# Nanobody swaps against a ribosomal subunit interface protein

The target is a ribosomal subunit interface protein from Chitinophagales, possibly a single domain of it.

Target sequence: MDIIIQSLGFKASDHLEGYIREKLGKLNPSEHVIRANVMLFQGPNRSTPNDYCEIRLEVPGNDHFVKEQSTQFEQSVDSAVNKLQQMLRKQKEKQVDHFQGRHN

Starting nanobody, numbered sequentially along the chain: QVQLQESGGGLVQAGGSLRLSCAASGSVSSIYVTDWDRQAPGKQRELVATIMSSGMTEYADSVKGRFTISRDNAKNTVYLQMNSLKPEDTAVYYCNALIILRNGNADWYWGQGTQVTVSS

The predicted pose of the binder on its target:
Amino acid sequence: MDIIIQSLGFKASDHLEGYIREKLGKLNPSEHVIRANVMLFQGPNRSTPNDYCEIRLEVPGNDHFVKEQSTQFEQSVDSAVNKLQQMLRKQKEKQVDHFQGRHN
Amino acid sequence: QVQLQESGGGLVQAGGSLRLSCAASGSVSSIYVTDWDRQAPGKQRELVATIMSSGMTEYADSVKGRFTISRDNAKNTVYLQMNSLKPEDTAVYYCNALIILRNGNADWYWGQGTQVTVSS
Repeated sequence: MDIIIQSLGFKASDHLEGYIREKLGKLNPSEHVIRANVMLFQGPNRSTPNDYCEIRLEVPGNDHFVKEQSTQFEQSVDSAVNKLQQMLRKQKEKQVDHFQGRHN
Repeated sequence: QVQLQESGGGLVQAGGSLRLSCAASGSVSSIYVTDWDRQAPGKQRELVATIMSSGMTEYADSVKGRFTISRDNAKNTVYLQMNSLKPEDTAVYYCNALIILRNGNADWYWGQGTQVTVSS
């Protein structure tokens, strides 16, 4: 899985980039995930929540898209990865169901 | 320099419709996020609707089903279609946008606002 991390209007720290790569590396290991495109940005003022994490996960057949916001980027990343994990598990269940239906 | 200009406000009767526009001009490469906010007299500024570069949209509960945010990337313009307007929607409406400049930098820009008045 290729991981591309971009930030708009600020420079993400090495710590934050490392955190993102670590969390994405814990997604279910699947040859289905080609790339994760991460976009980080802050909202128009510093009110809470204001740290946005947008992830487009490239998977054969369909992309998965999540947007999360929180008081800290790390929390937004956690929420985004958790939702992506759920989407990947749901996609896997659909593939198993289709295979079983064909046998029947 | 980048400027955001709102238009389309005015006076309308309850139950009527208005379409607001937010046009970006200047050294704009692209618009990544656009928010529509509003502020009624004596109240705090509140988020009304958001559109992301992905096309993803979000709405305040008070406007869901009545307002629709959309965009025209070729014109660097975002729209807010406001239907079934209520007196409670009376406010100054502001657009705010996270804009990527031609030099690659990005920042938030704010419009001056457009007045919407809904009479009963």

All structures and effects on binding here are computed by a model, not measured.

Round 1. The swap is E to I at position 58 in the binder's CDR2, where E58 forms a salt bridge with target K67. Versus the parent sequence, here the starting design, the variant is predicted to bind far worse. The model finds no reliable placement for it. Isoleucine cannot pair with a lysine's positive charge, so the lost salt bridge is the likely cause.

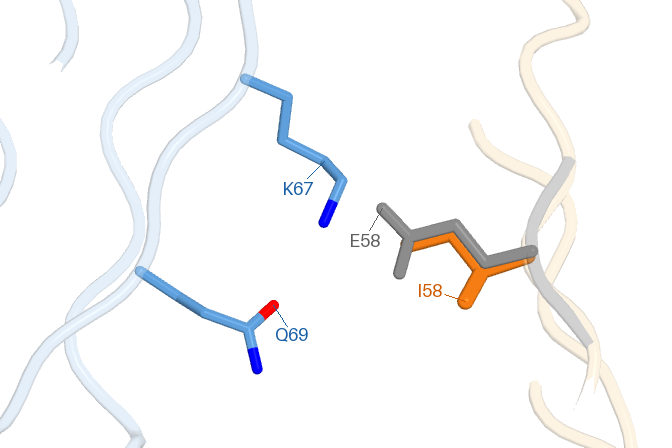
E to I at position 58, overlaid on the parent's pose near target K67 and Q69, with the old side chain gray, the new one orange and target residues blue. The close-ups each come from a single predicted structure, whose polar contacts are dashed; a bond that most other predictions lack is treated as absent in the text.

Round 2. The swaps are D to N at position 35 and E to R at position 58. Binder D35, in CDR1, grazes target P44, and E58 pairs with target K67. My read on the prediction is probably a large loss in affinity. The complex is too uncertain to show contacts. Arginine would put a positive charge against K67, a plausible source of repulsion, though N35 may also contribute.

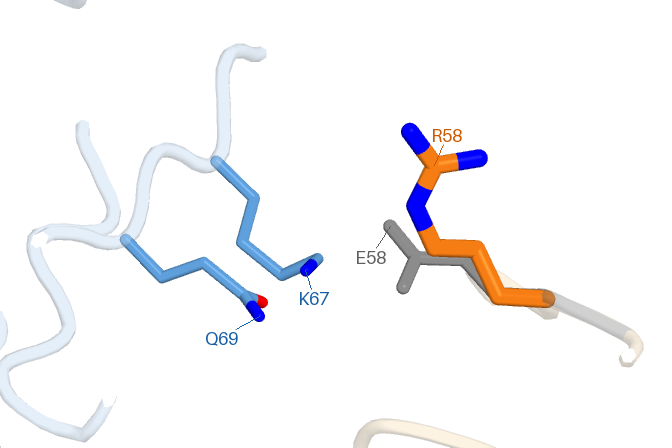
E to R at position 58, overlaid on the parent's pose beside target K67 and Q69.

Round 3. The swaps are Y to K at position 32, E to D at position 58 and W to P at position 108. Binder Y32, in CDR1, lies against target L8, M39 and F41 and hydrogen-bonds to target E54. Binder E58 pairs with K67, while W108, in CDR3, rests on target G43 and P44 and hydrogen-bonds to the backbone of Q42 and G43. The computed effect on binding is unfavorable. No dependable pose emerges. Aspartate keeps the charge but shortens the reach, and proline lacks tryptophan's hydrogen-bond donor; either could matter, as could K32.

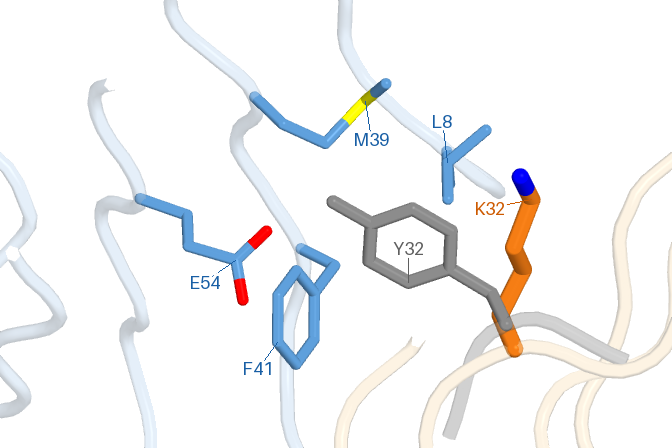
Y to K at position 32, overlaid on the parent's pose with target L8, M39, F41 and E54.

Round 4. The swaps are Y to F at position 32, I to E at position 100 and W to T at position 108. Binder Y32 and the CDR3 residue I100 both touch target L8, and W108 covers the target's G43 and P44. Predicted affinity decreases, with the parent sequence as reference. The binding geometry is unresolved. Glutamate may be a poor neighbor for a leucine, and threonine offers much less surface than tryptophan, but the three effects cannot be separated.

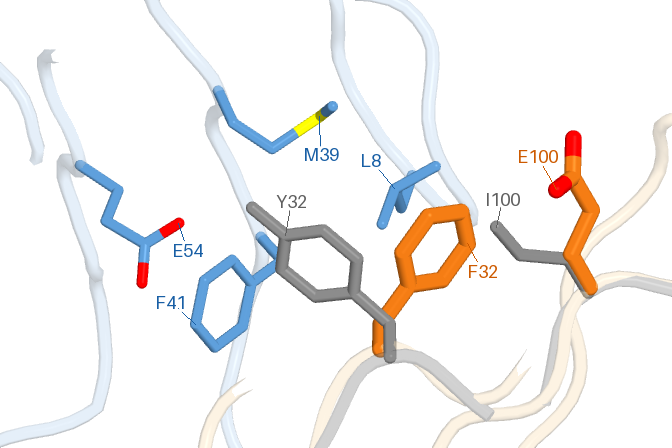
Y to F at position 32 and I to E at position 100, overlaid on the parent's pose with target L8, M39, F41 and E54.

Round 5. The swaps are Y to R at position 32, M to V at position 56 and E to P at position 58. Binder Y32 meets the target patch around M39, M56 in CDR2 leans on target F65 and K67, and E58 pairs with K67. My guess from the model is that this greatly weakens binding. It cannot seat the variant with confidence. Losing the salt bridge may be enough, as in round 1, and proline could also distort the binder's strand.

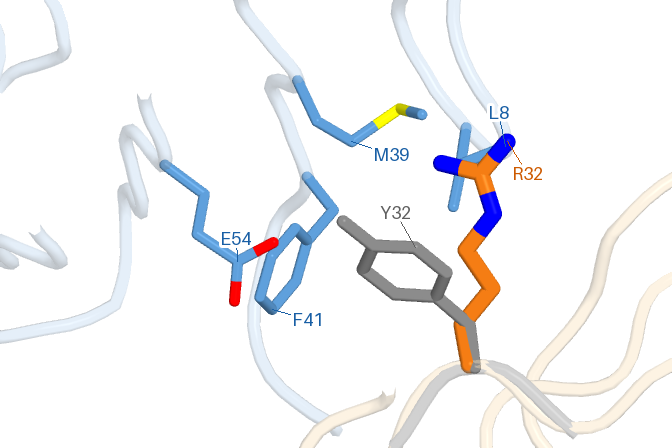
Y to R at position 32, overlaid on the parent's pose with target L8, M39, F41 and E54.

Round 6. The swaps are E to R at position 58 and L to F at position 98. Binder E58 pairs with target K67, and L98, in CDR3, sits against target L8 and F41. In predicted binding, the variant is far inferior to the parent sequence. Its position on the target is uncertain. The charge reversal shared with round 2 is the likely suspect, so this says little about phenylalanine at 98.

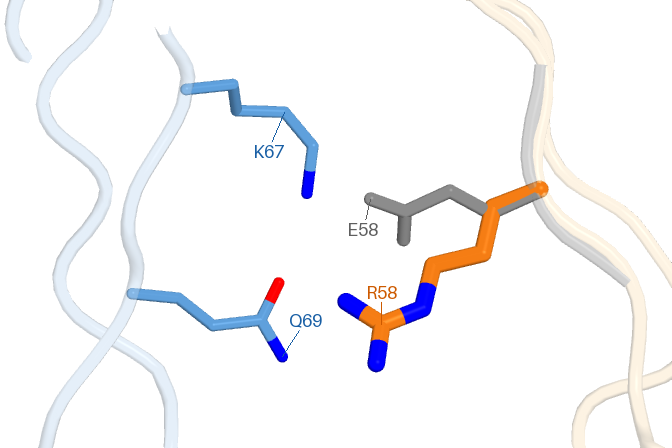
E to R at position 58, superimposed on the parent's pose near target K67 and Q69.

Round 7. The swaps are Y to E at position 32 and D to Y at position 35. Binder Y32 hydrogen-bonds to target E54 amid nonpolar contacts, and D35 just brushes target P44. Versus the parent sequence, the pair is expected to bind far worse. No trustworthy complex results. A new acid near target E54 could be repelled, or the bulky Y35 could crowd its neighbors.

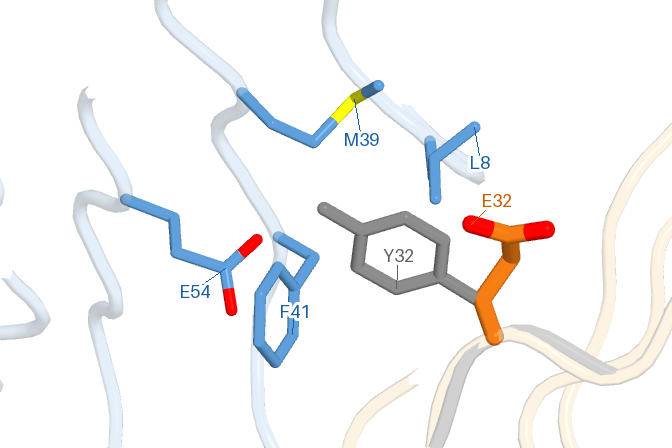
Y to E at position 32, overlaid on the parent's pose with target L8, M39, F41 and E54.

Round 8. The swaps are Y to S at position 32, D to S at position 35 and S to G at position 54. On the target, binder Y32 covers L8, M39 and F41, D35 skims P44, and the CDR2 residue S54 touches F65. I read the prediction as a probable steep drop in affinity. The model settles on no clear arrangement. All three side chains shrink, which perhaps leaves too little surface in contact.

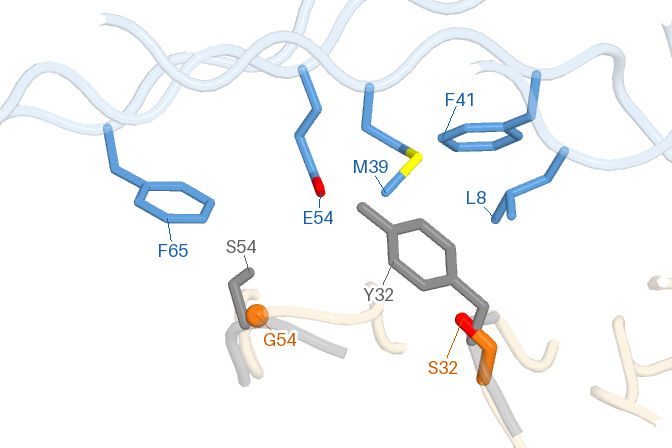
Y to S at position 32 and S to G at position 54, overlaid on the parent's pose with target L8, M39, F41, E54 and F65.

Round 9. The swaps are S to K at position 53, S to P at position 54 and W to F at position 108. Binder S53 has no consistent partner, S54 touches target F65, and W108 hydrogen-bonds to the target backbone at Q42 and G43. The modelled effect on binding is strongly unfavorable. No pose is firm enough to interpret. Phenylalanine lacks the indole NH, and the other swaps may reshape CDR2. The starting design is still the parent sequence.

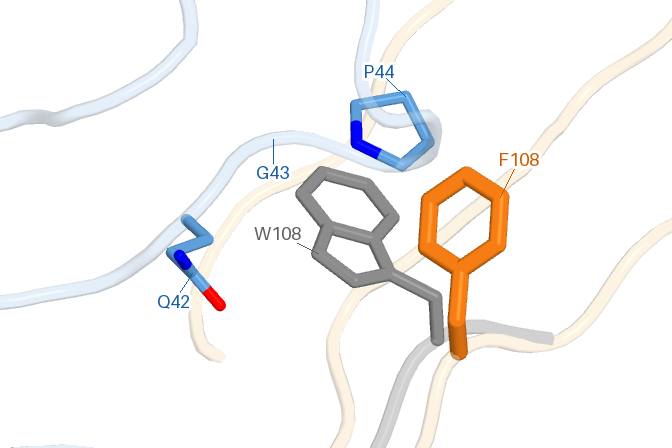
W to F at position 108, overlaid on the parent's pose with target Q42, G43 and P44.

Round 10. The swap is S to F at position 54, where the binder's serine touches only target F65. Predicted affinity increases relative to the parent sequence, and the variant takes its place. Binder F54 spreads across target N37, M39, E54, I55, R56 and F65. The ring probably covers a stretch of strand surface that serine leaves open. Binder S53 now hydrogen-bonds to target E54 through both side chain and backbone, while binder Y32 loses its bond to that residue and its contact with F41.

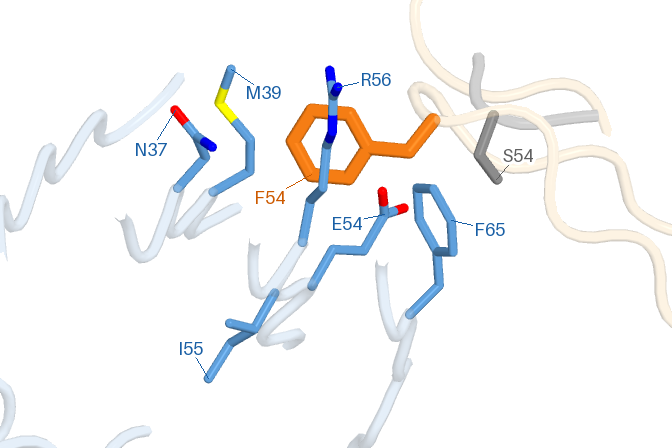
S to F at position 54 with target N37, M39, E54, I55, R56 and F65.

Round 11. The swaps are S to V at position 53 and F to L at position 54. Binder S53 hydrogen-bonds to target E54, and binder F54 covers the surface between target N37 and F65. Going by the model, my guess is that binding weakens sharply. The variant has no well-defined pose. Leucine may not replace a broad, flat ring, and branched valine may suit the loop poorly; neither is tested alone.

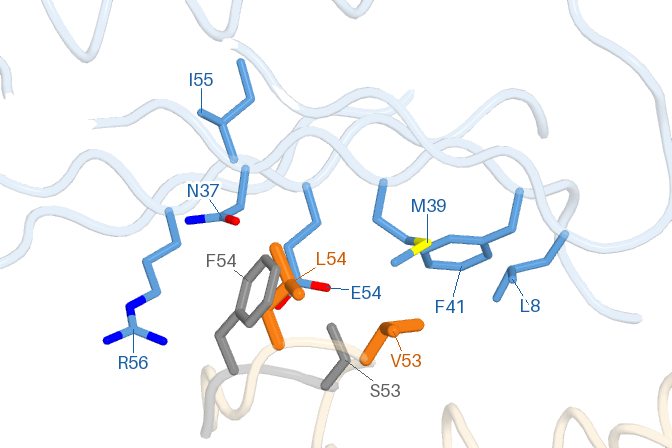
F to L at position 54 and S to V at position 53 with target L8, N37, M39, F41, E54, I55 and R56.

Round 12. The swaps are T to S at position 50, E to R at position 58 and L to N at position 98. Binder T50, in CDR2, makes no lasting contact, E58 pairs with target K67, and L98 meets target L8 and F41. For modelled binding, the variant is presumably much inferior to the parent sequence. Its placement is unreliable. Arginine again faces a lysine, and polar asparagine is probably a poor match for L8 and F41.

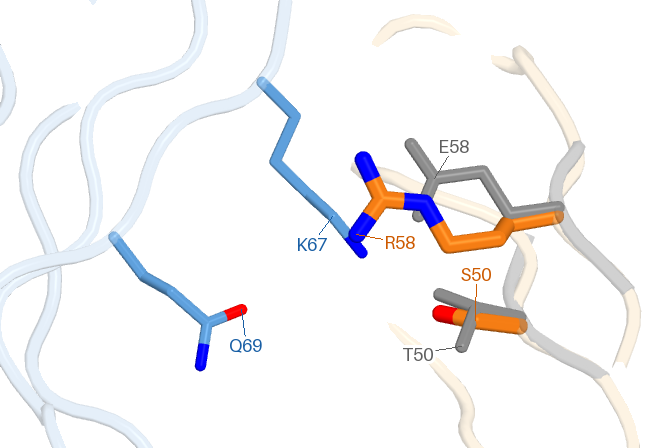
E to R at position 58 and T to S at position 50, overlaid on the parent's pose near target K67 and Q69.

Round 13. The swaps are D to E at position 35, S to P at position 53 and M to Q at position 56. Binder D35 now has no regular contact, S53 hydrogen-bonds to target E54, and M56 lies on target F65 and V66. Versus the parent sequence, the variant is predicted to bind far better, and all three swaps carry forward. Binder P53 gives up the hydrogen bonds and nestles against target M39 and F41, Q56 keeps F65, and E35 grazes P44. Binder A106 loses target L8, and W108 loses a contact with F41. Proline may add nonpolar contact and stiffen CDR2, but no swap can take sole credit.

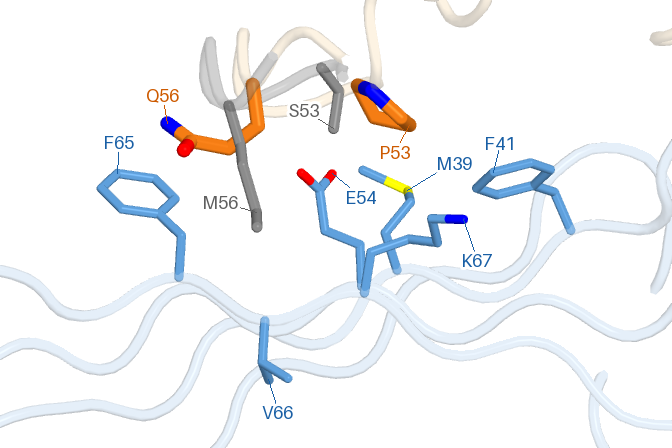
S to P at position 53 and M to Q at position 56 with target M39, F41, E54, F65, V66 and K67.

Round 14. The swaps are Y to P at position 32 and I to L at position 100. Binder Y32 touches target L8 and M39, and I100 touches L8. My read on the prediction is probably a gain in affinity, and this becomes the parent sequence. Binder P32 keeps only L8, and L100 has no persistent target contact, so these contacts do not explain the gain. Proline may hold CDR1 in a useful shape. In this background, at least, position 32 does not need an aromatic ring.

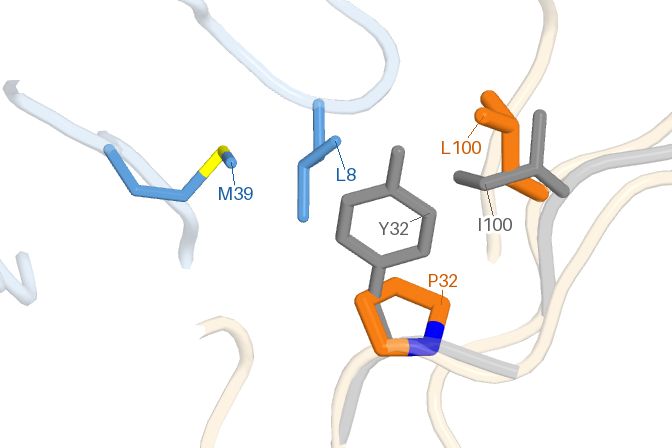
Y to P at position 32 and I to L at position 100 with target L8 and M39.

Round 15. The swaps are V to W at position 33 and A to Y at position 106. Binder V33, in CDR1, rests on target F41, and A106, in CDR3, is back against target L8. The computed effect on binding is highly unfavorable. Binder W33 keeps F41 and reaches target Y52, while Y106 touches target L8 and G9. However, binder M52 loses target F41, which suggests that the added bulk disrupts an already close fit.

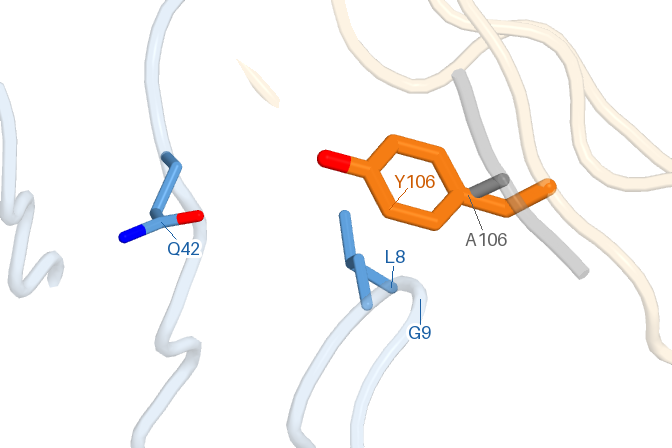
A to Y at position 106 with target L8, G9 and Q42.

Round 16. The swaps are V to F at position 33 and L to V at position 98. Both old binder residues touch target F41, and L98 also meets L8. Expected affinity decreases greatly, with the parent sequence as reference. Binder F33 contacts target F41 and Y52, but binder M52 again loses F41, and V98 only skims target L8 and Q42. The likely trouble is too much side chain at 33, too little at 98, or both.

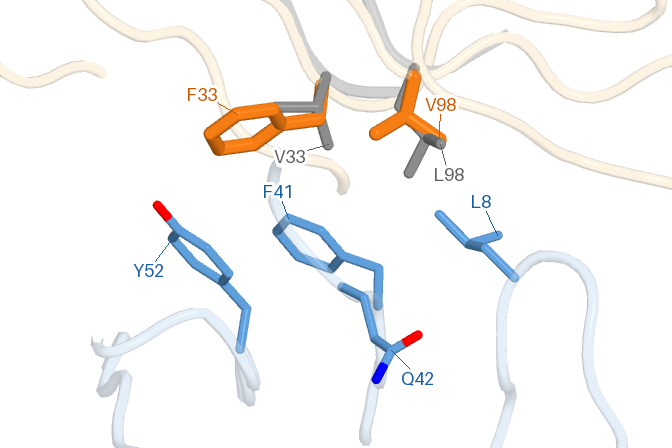
V to F at position 33 and L to V at position 98 with target L8, F41, Q42 and Y52.

Round 17. The swaps are P to S at position 53, F to S at position 54 and Q to I at position 56. Binder P53 sits on target M39 and F41, and Q56 on F65. Binder F54 covers target N37, V38, M39, E54, I55, R56 and F65, with a backbone hydrogen bond to E54. My guess from the model is that binding weakens greatly. Binder S53 makes no stable contact, S54 keeps only F65 and a hydrogen bond to target E54, and I56 meets target E54, F65 and V66. New contacts from binder P32, M52 and W108 apparently cannot compensate. Losing the phenyl ring probably matters, consistent with round 10.

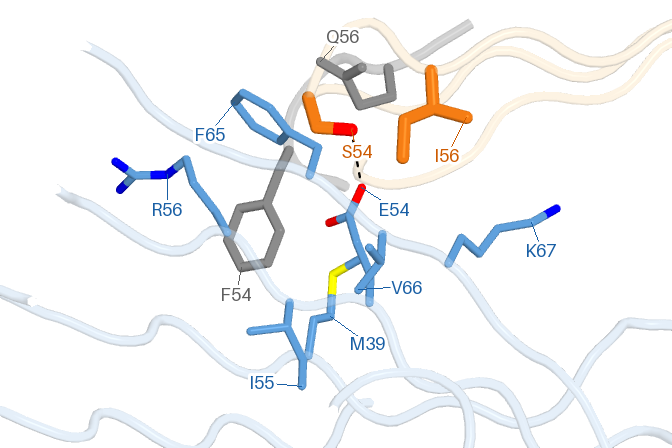
F to S at position 54 and Q to I at position 56 with target M39, E54, I55, R56, F65, V66 and K67.

Round 18. The swaps are V to M at position 33 and A to L at position 106, whose old side chains touch target F41 and L8, respectively. In predicted binding, the variant is far inferior to the parent sequence. Binder M33 keeps F41 and L106 adds target G9, but binder M52 loses F41 and L98 loses L8. Every larger residue tried at 33 coincides with M52 leaving F41, which points to crowding, though each comes with a second swap.

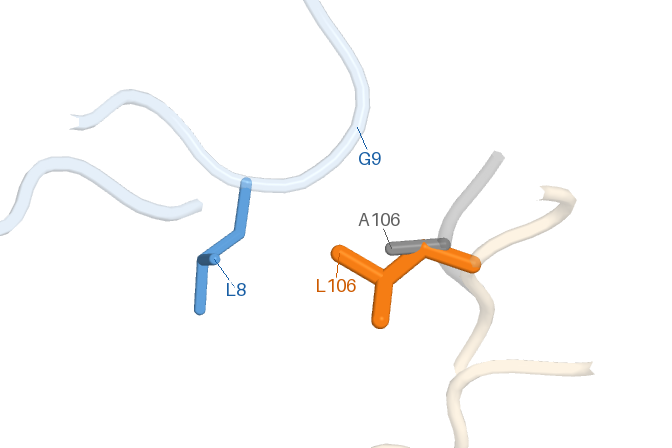
A to L at position 106 with target L8 and G9.

The best design overall comes from round 14 and carries P32, E35, P53, F54, Q56 and L100. It is predicted to bind far better than the start, and its modelled interface is confident.

Final sequence: QVQLQESGGGLVQAGGSLRLSCAASGSVSSIPVTEWDRQAPGKQRELVATIMPFGQTEYADSVKGRFTISRDNAKNTVYLQMNSLKPEDTAVYYCNALILLRNGNADWYWGQGTQVTVSS

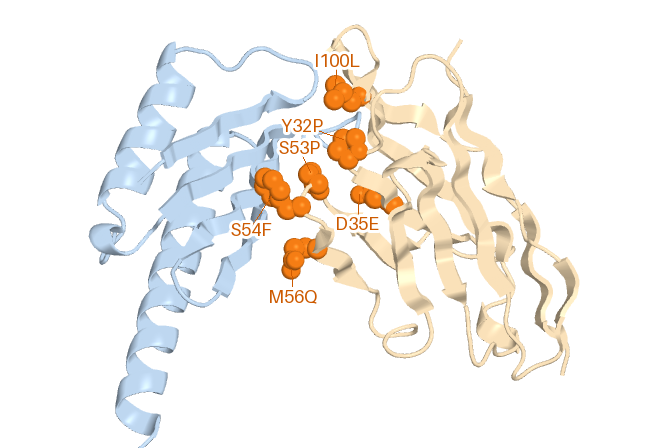
The whole final complex, with the target pale blue, the binder pale orange and side chains that differ from the start as orange spheres.

The predictions favor a binder that covers the target's strand surface with well-fitted, mostly nonpolar side chains. The clearest preferences, each supported by a lone swap, are phenylalanine at binder position 54, spanning target M39 to F65, and glutamate at 58, paired with target K67.

Around target L8, M39 and F41, the favored binder residues are compact P32, V33, P53 and A106, alongside the longer M52 and L98. Binder Q56 rests on target F65, and W108 supplies a ring and a hydrogen-bond donor to the target loop from Q42 to P44. These preferences are less certain, since they come from combined swaps or, for M52, from contacts alone.

The predictions argue against removing or reversing the charge at 58, shrinking 54, enlarging 33 and 106, or replacing L98 or W108. Touching additional target residues does not appear to help when it displaces existing contacts with L8 and F41.